# Designing a minibinder against CheW

The surface this binder covers is a broad stretch of β-strands, loops and short helices, with hydrophobic side chains scattered among polar and charged ones. It belongs to the chemotaxis protein CheW from Hahellaceae. The binder is a helical protein of 86 residues.

Target sequence: MRSHESSSAQISCLLLPMKHTDFLLPNTSVAEIIEYSEPTPLPDGPVWLAGHIQWRGQQVPLVQAEAMDGNENNLIREGGRIAVTNGVGEHHQAQPFIAFVTRGLPRLVKVKSEEIAPSENVGENKPGDPVISMYVTFSGEEVIIPDLEYMEQCIYEAVKTA

Starting binder: EEEEEELSAASEAVFEHLLSLAERFLENGNGRFFESVIELLEELMEKGKSRADAYEELIERFGSPVSVILLDIFYQEEEEEEEEEE

Every structure and binding outcome here is a computer prediction, and none has been measured. Each mutant is built on the best design so far, called the template, and is compared with it. All mutations are in the binder.

## F15W + A22L

Provided F15W + A22L is present, the binder's hold on the target is predicted to loosen. Both positions lie on helix 1. Tryptophan meets the same target residues as the binder's F15, namely A9–I11 and V111–S113, so its larger ring adds no partner. Leucine at 22 keeps the backbone hydrogen bond to target T28 but trades packing on target P26 for I11. The extra bulk may fit poorly at either site.

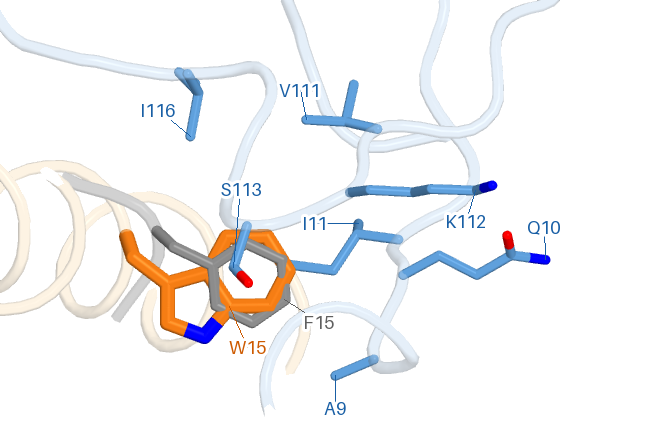
F15W beside target A9–I11 and V111–S113, with the old side chain gray, the new one orange and target residues blue. These views use one predicted model apiece and draw its polar contacts as dashes; the text goes by what most predictions agree on, which may be fewer bonds.

## L18Q + F34M

As for L18Q + F34M, predicted binding is far looser, and no reliable bound structure emerges. In the template, L18 on helix 1 rests against target I11, C13, P26 and V111, while F34 on helix 2 covers target L14, N27 and V30–I33. Glutamine brings a polar amide to a greasy patch, and methionine replaces a broad ring with a flexible chain, so two hydrophobic anchors are probably weakened at once.

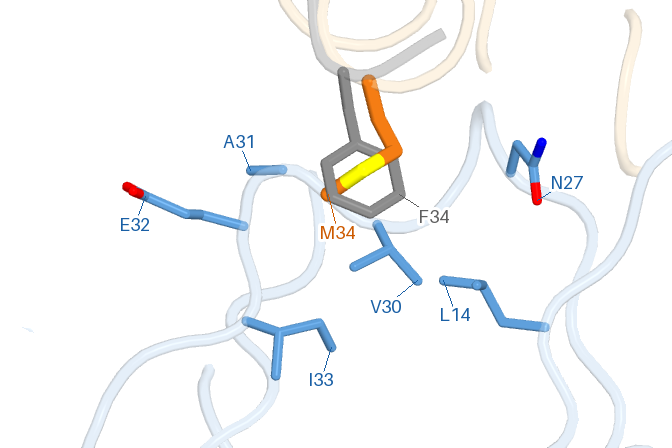
F34M with target L14, N27 and V30–I33.

## F15N + F25W

F15N + F25W likely makes a poorer binder than the template. The small, polar asparagine retains only target S113 from the patch that F15 covers. Further along helix 1, the binder's F25 lies against target T28, S29, N86, V88 and L148. Tryptophan there adds target G87 and a hydrogen bond to S29, but loses L148. The vacated patch at position 15 is a plausible cause.

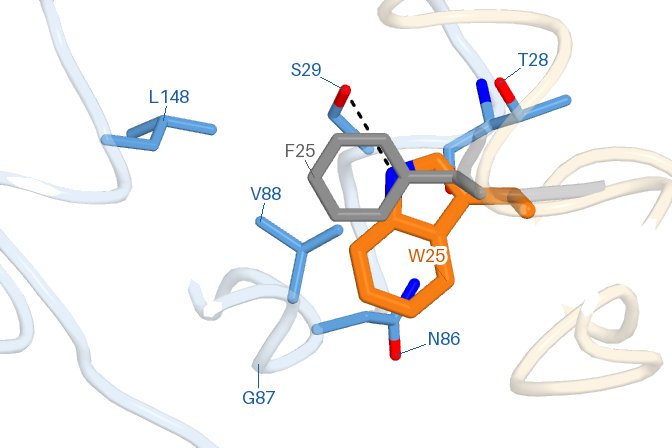
F25W with target T28, S29, N86–V88 and L148.

## F34K + E42M + V66M

The sequence containing F34K + E42M + V66M is predicted to bind far more loosely, with no dependable placement on the target. Lysine puts a charge where the binder's F34 covers a largely nonpolar surface. Methionine at 42, also on helix 2, cannot make the template's salt bridge to target K110. The binder's loop residue V66 only grazes target E32, so the other two mutations are the likelier culprits.

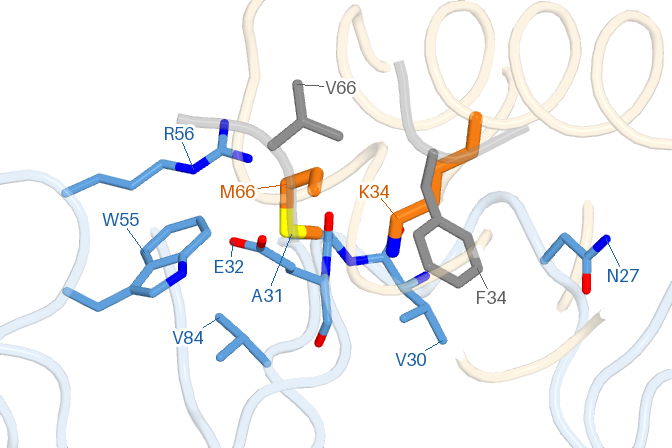
F34K and V66M, laid onto the template's pose, near target N27, V30–E32 and R56.

## F15H + F25I + L26I

With F15H + F25I + L26I, the modelled hold loosens. Histidine keeps most of the F15 contacts and hydrogen-bonds to the backbone of target V111, but loses target Q10. Isoleucine at 25 no longer reaches target L148. At neighbouring position 26, isoleucine gives up leucine's contact with target T28, and the binder's A22 loses its hydrogen bond to that same residue. These small losses may add up.

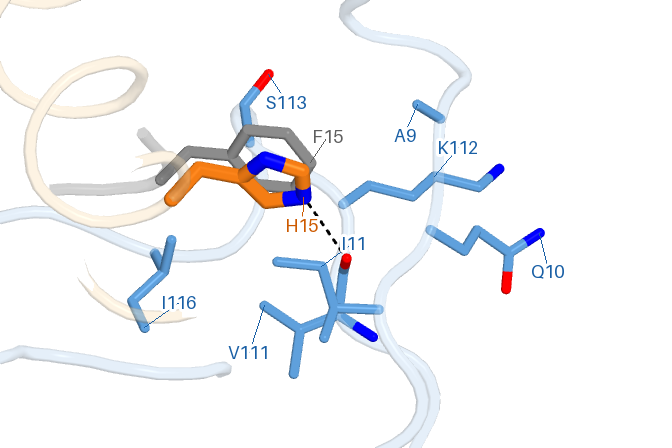
F15H with target A9–I11 and V111–S113.

## V14W + E35M

For V14W + E35M, the prediction is looser binding. The binder's V14, on helix 1, sits among target I116, A117, P118, M134 and V136. Tryptophan reaches target I145 but loses A117, and the binder's H17 loses its hydrogen bond to target S133, suggesting that the ring crowds a site suited to valine. On helix 2, methionine replaces E35's hydrogen bond to target N27 with packing on N27 and T28.

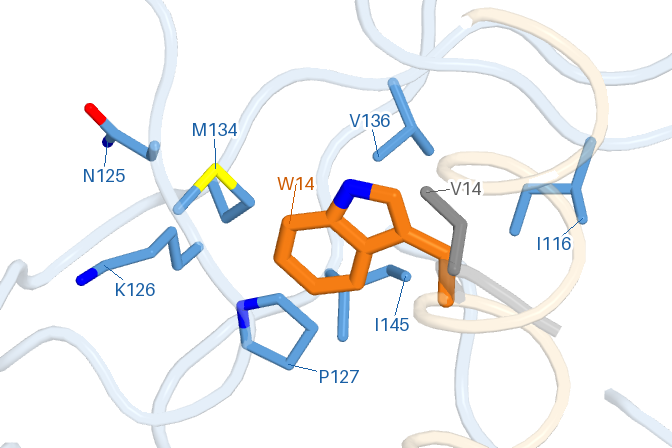
V14W with target I116, M134, V136 and I145.

## E5Y + F33R + E39H

E5Y + F33R + E39H likely gives a better binder, and this mutant becomes the template. Positions 5 and 39, on helices 1 and 2, have no lasting target contact before or after. Arginine at 33, on helix 2, replaces a ring that skims target A31 and R56, and it sits close to R56, where like charges should repel. The mutated residues' contacts therefore do not explain the gain. It may come from the binder's nearby loop, where N28 now meets target N86, and N30 packs on target A31 and hydrogen-bonds to R56.

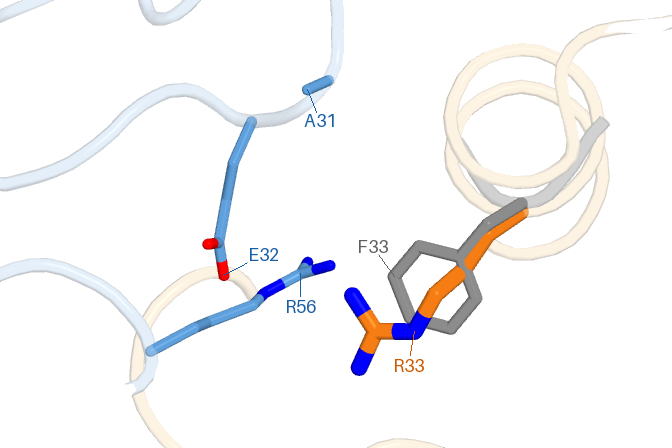
F33R with target A31, E32 and R56.

## E35R + F74E

The sequence carrying E35R + F74E is expected to bind far more loosely, and no trustworthy complex is found. Arginine reverses the charge of the binder's E35, which rests on target N27. Glutamate replaces F74 on helix 4, bringing a charge to a hydrophobic contact with target L108. Either could be disruptive.

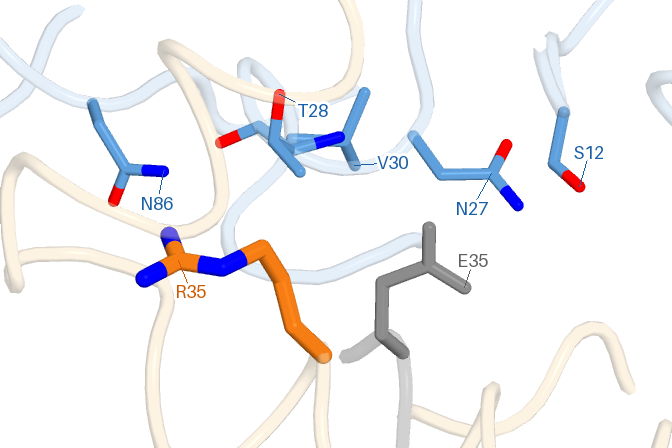
E35R, laid onto the template's pose, near target S12, N27, T28, V30 and N86.

## L26A + N30D

Once L26A + N30D is present, the predicted hold tightens, and both mutations join the template. Alanine settles against target T28, which leucine by now only brushes, so a small side chain may let the end of helix 1 sit closer. In the loop, aspartate gives up N30's packing on target A31 and F97 and its hydrogen bond to R56, and only skims R56 and N86. Its negative charge may still help near target R56 and binder R33. The binder's S67 also regains a backbone hydrogen bond to target E32.

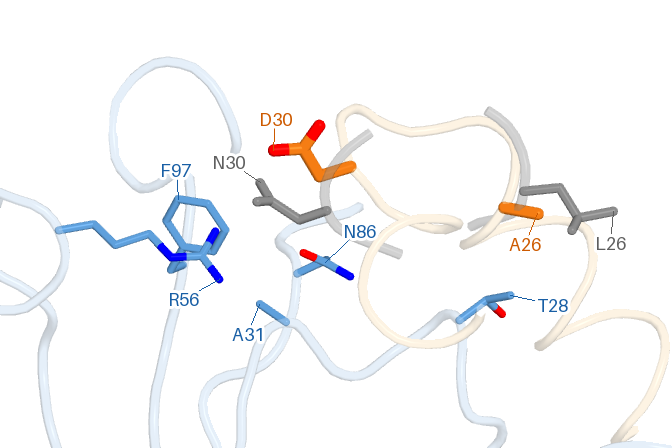
N30D and L26A with target T28, A31, R56, N86 and F97.

## H17F + R24K + E35D

As for H17F + R24K + E35D, predicted binding is about the same, and the template stands. On helix 1, phenylalanine trades H17's hydrogen bond to target S133 for packing on S133 and I145, while keeping M134. Lysine preserves R24's salt bridge to target E149 but loses V88. Aspartate at 35 hydrogen-bonds to target N27, which the template's glutamate now hardly reaches. Both charges are conserved, and the gains and losses may cancel.

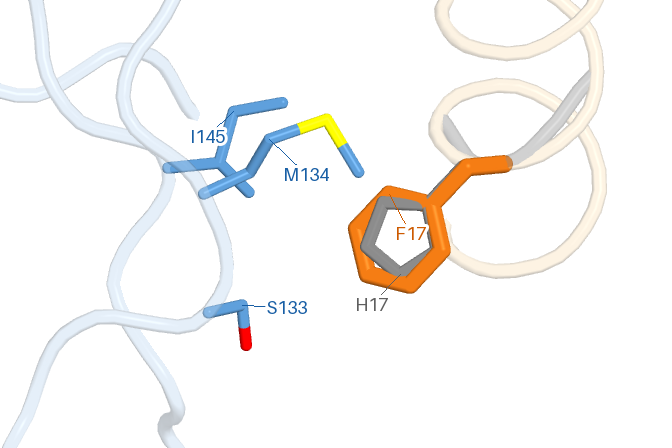
H17F with target S133, M134 and I145.

## A10E + E12D + A26V

A10E + E12D + A26V likely makes a poorer binder. All three lie on helix 1. Glutamate packs on target P118 as alanine does, and aspartate gains a hydrogen bond to target S113 where E12 has no stable contact. Valine, however, loses A26's contact with target T28. That echoes isoleucine at this position and hints that β-branched side chains fit badly here.

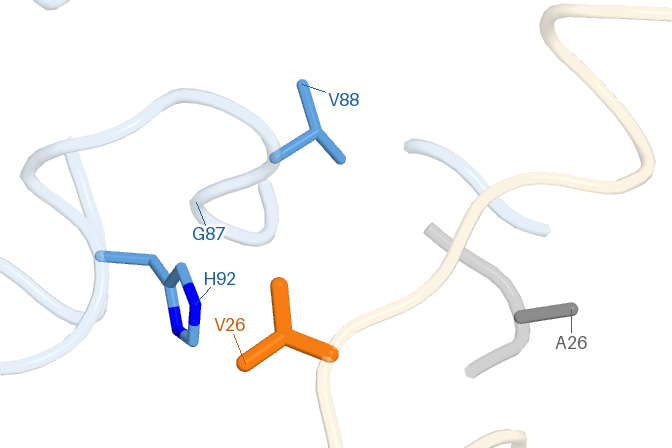
A26V, with the old binder laid onto the new pose, near target G87, V88 and H92.

## E35P + E79R

The sequence containing E35P + E79R is predicted to bind far more loosely. Position 79, on helix 5, stays clear of the target, and position 35 touches it only lightly before and after. Yet the binder shifts, and its F34 loses target L14 and N27. Proline cannot donate a backbone hydrogen bond, so it probably distorts helix 2 right beside that anchor.

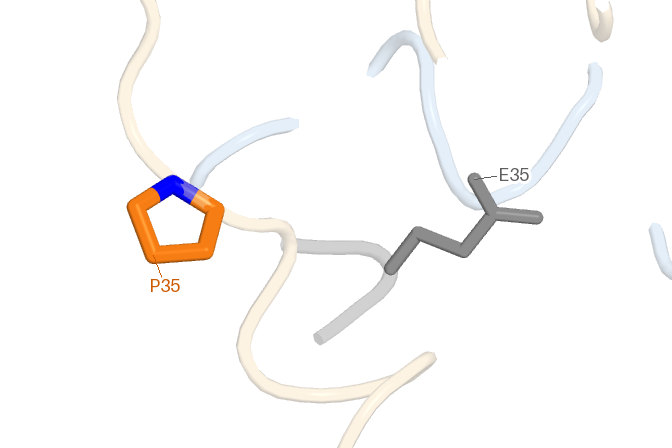
E35P, with the old binder laid onto the new pose and no target residue near enough to be drawn.

## L19F + A26K

Given L19F + A26K, the binder's hold is expected to loosen. On helix 1, phenylalanine packs on target I11 just as leucine does, gaining no new partner. The long, charged lysine loses alanine's contact with target T28, which again suggests that position 26 is better kept small.

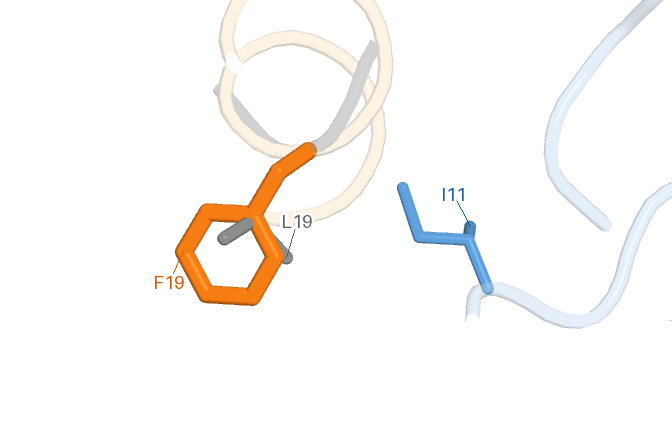
L19F with target I11.

## F34L + E35L

For F34L + E35L, modelled binding is looser. Leucine at 34 keeps target L14, N27 and V30 but falls short of A31, E32 and I33. Leucine at 35 grazes the same target residues as glutamate: S12, N27 and T28. Being hydrophobic thus seems insufficient at 34, where the ring's breadth probably matters.

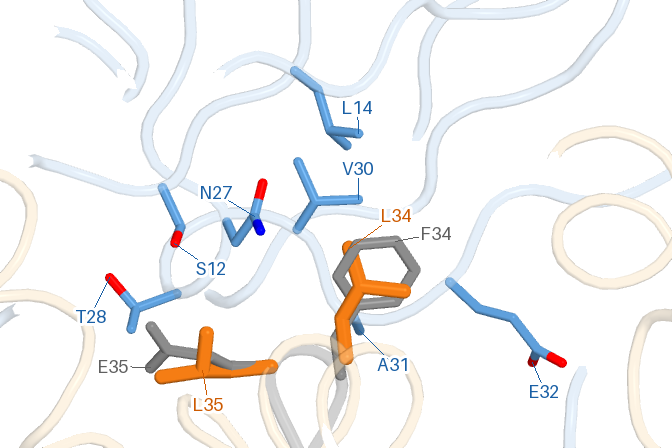
F34L and E35L with target S12, L14, N27, T28 and V30–E32.

## R24F + R33Y

R24F + R33Y likely gives a far poorer binder. Phenylalanine keeps R24's packing on target V88 but cannot pair with target E149. Tyrosine at 33 removes the like-charge encounter with target R56 and packs on R56 and target E32, which looks favorable. The lost salt bridge is the clearer suspect, since the lysine mutant keeps it and holds level, though R33 may help in ways its contacts do not show.

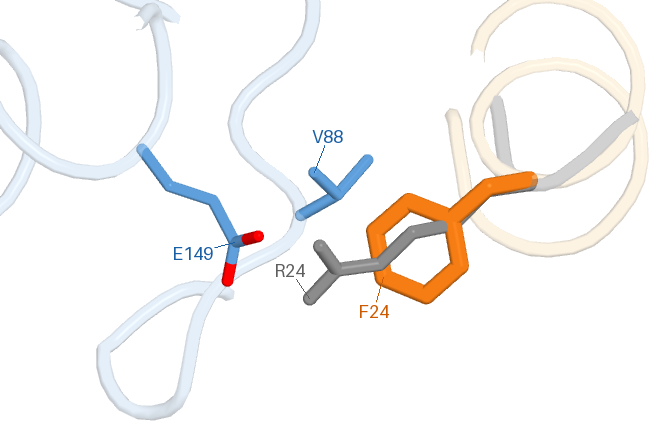
R24F with target V88 and E149.

## F25G + N28T

The sequence carrying F25G + N28T is predicted to bind more tightly and becomes the template. Glycine surrenders all of F25's side-chain packing, but its backbone hydrogen-bonds to target N86. In the loop, threonine replaces an asparagine that skims target G87 and V88, and it hydrogen-bonds to the G87 backbone and packs on target H92. Removing the ring may let this segment approach closely enough for both bonds, though neither mutation is tested alone.

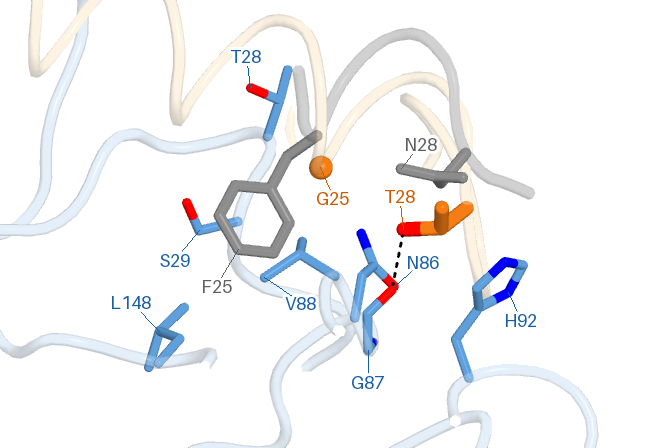
F25G and N28T with target T28, S29, N86–V88, H92 and L148.

## G25Y + D72E

With G25Y + D72E, the predicted hold loosens. Tyrosine restores the old ring contacts with target T28, S29, N86, V88 and L148, but gives up glycine's hydrogen bond, and the binder's H17 and L18 lose target I145. On helix 4, glutamate reaches the target where aspartate does not, pairing with target R81 and packing on L105, but also approaching the like-charged target E35. Either the returning bulk or that repulsion could outweigh the added contacts.

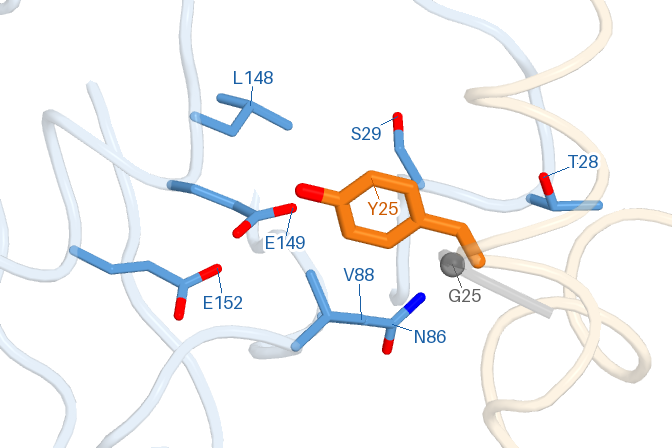
G25Y with target T28, S29, N86, V88 and L148.

## The resulting design

The best design carries E5Y + F25G + L26A + N28T + N30D + F33R + E39H. It is predicted to bind far better than the start, with a confidently modelled interface. Here the binder's D30 forms a salt bridge with target R56, and the backbones of binder G25, D30 and G31 all hydrogen-bond to target N86.

Final binder: EEEEYELSAASEAVFEHLLSLAERGAETGDGRRFESVIHLLEELMEKGKSRADAYEELIERFGSPVSVILLDIFYQEEEEEEEEEE

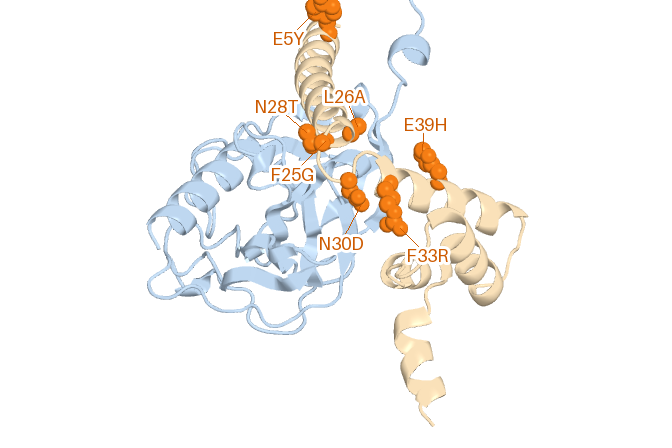
The final complex, with the target pale blue, the binder pale orange and the side chains that differ from the start as orange spheres.

## What CheW wants from a binder

Because the mutations come in groups, each single-position preference is an inference. The predictions favor a hydrophobic face on the binder's helix 1: a compact V14 by target I116 and V136, F15 over target I11 and V111, and L18 by target P26. They also favor the broad ring of binder F34 across target L14 and V30–I33, with nonpolar I69, I73 and F74 on helix 4 covering target I33, P106 and L108.

Around these anchors, the predictions favor a positive residue at binder position 24 for target E149, and the retention of binder E42 opposite target K110. Where helix 1 turns into the loop, they prefer small residues at 25 and 26, threonine at 28 and aspartate at 30, apparently bringing the binder's backbone close to target N86.

They disfavor polar or charged replacements for the hydrophobic anchors, extra bulk along helix 1, a smaller side chain at 34, and proline beside it.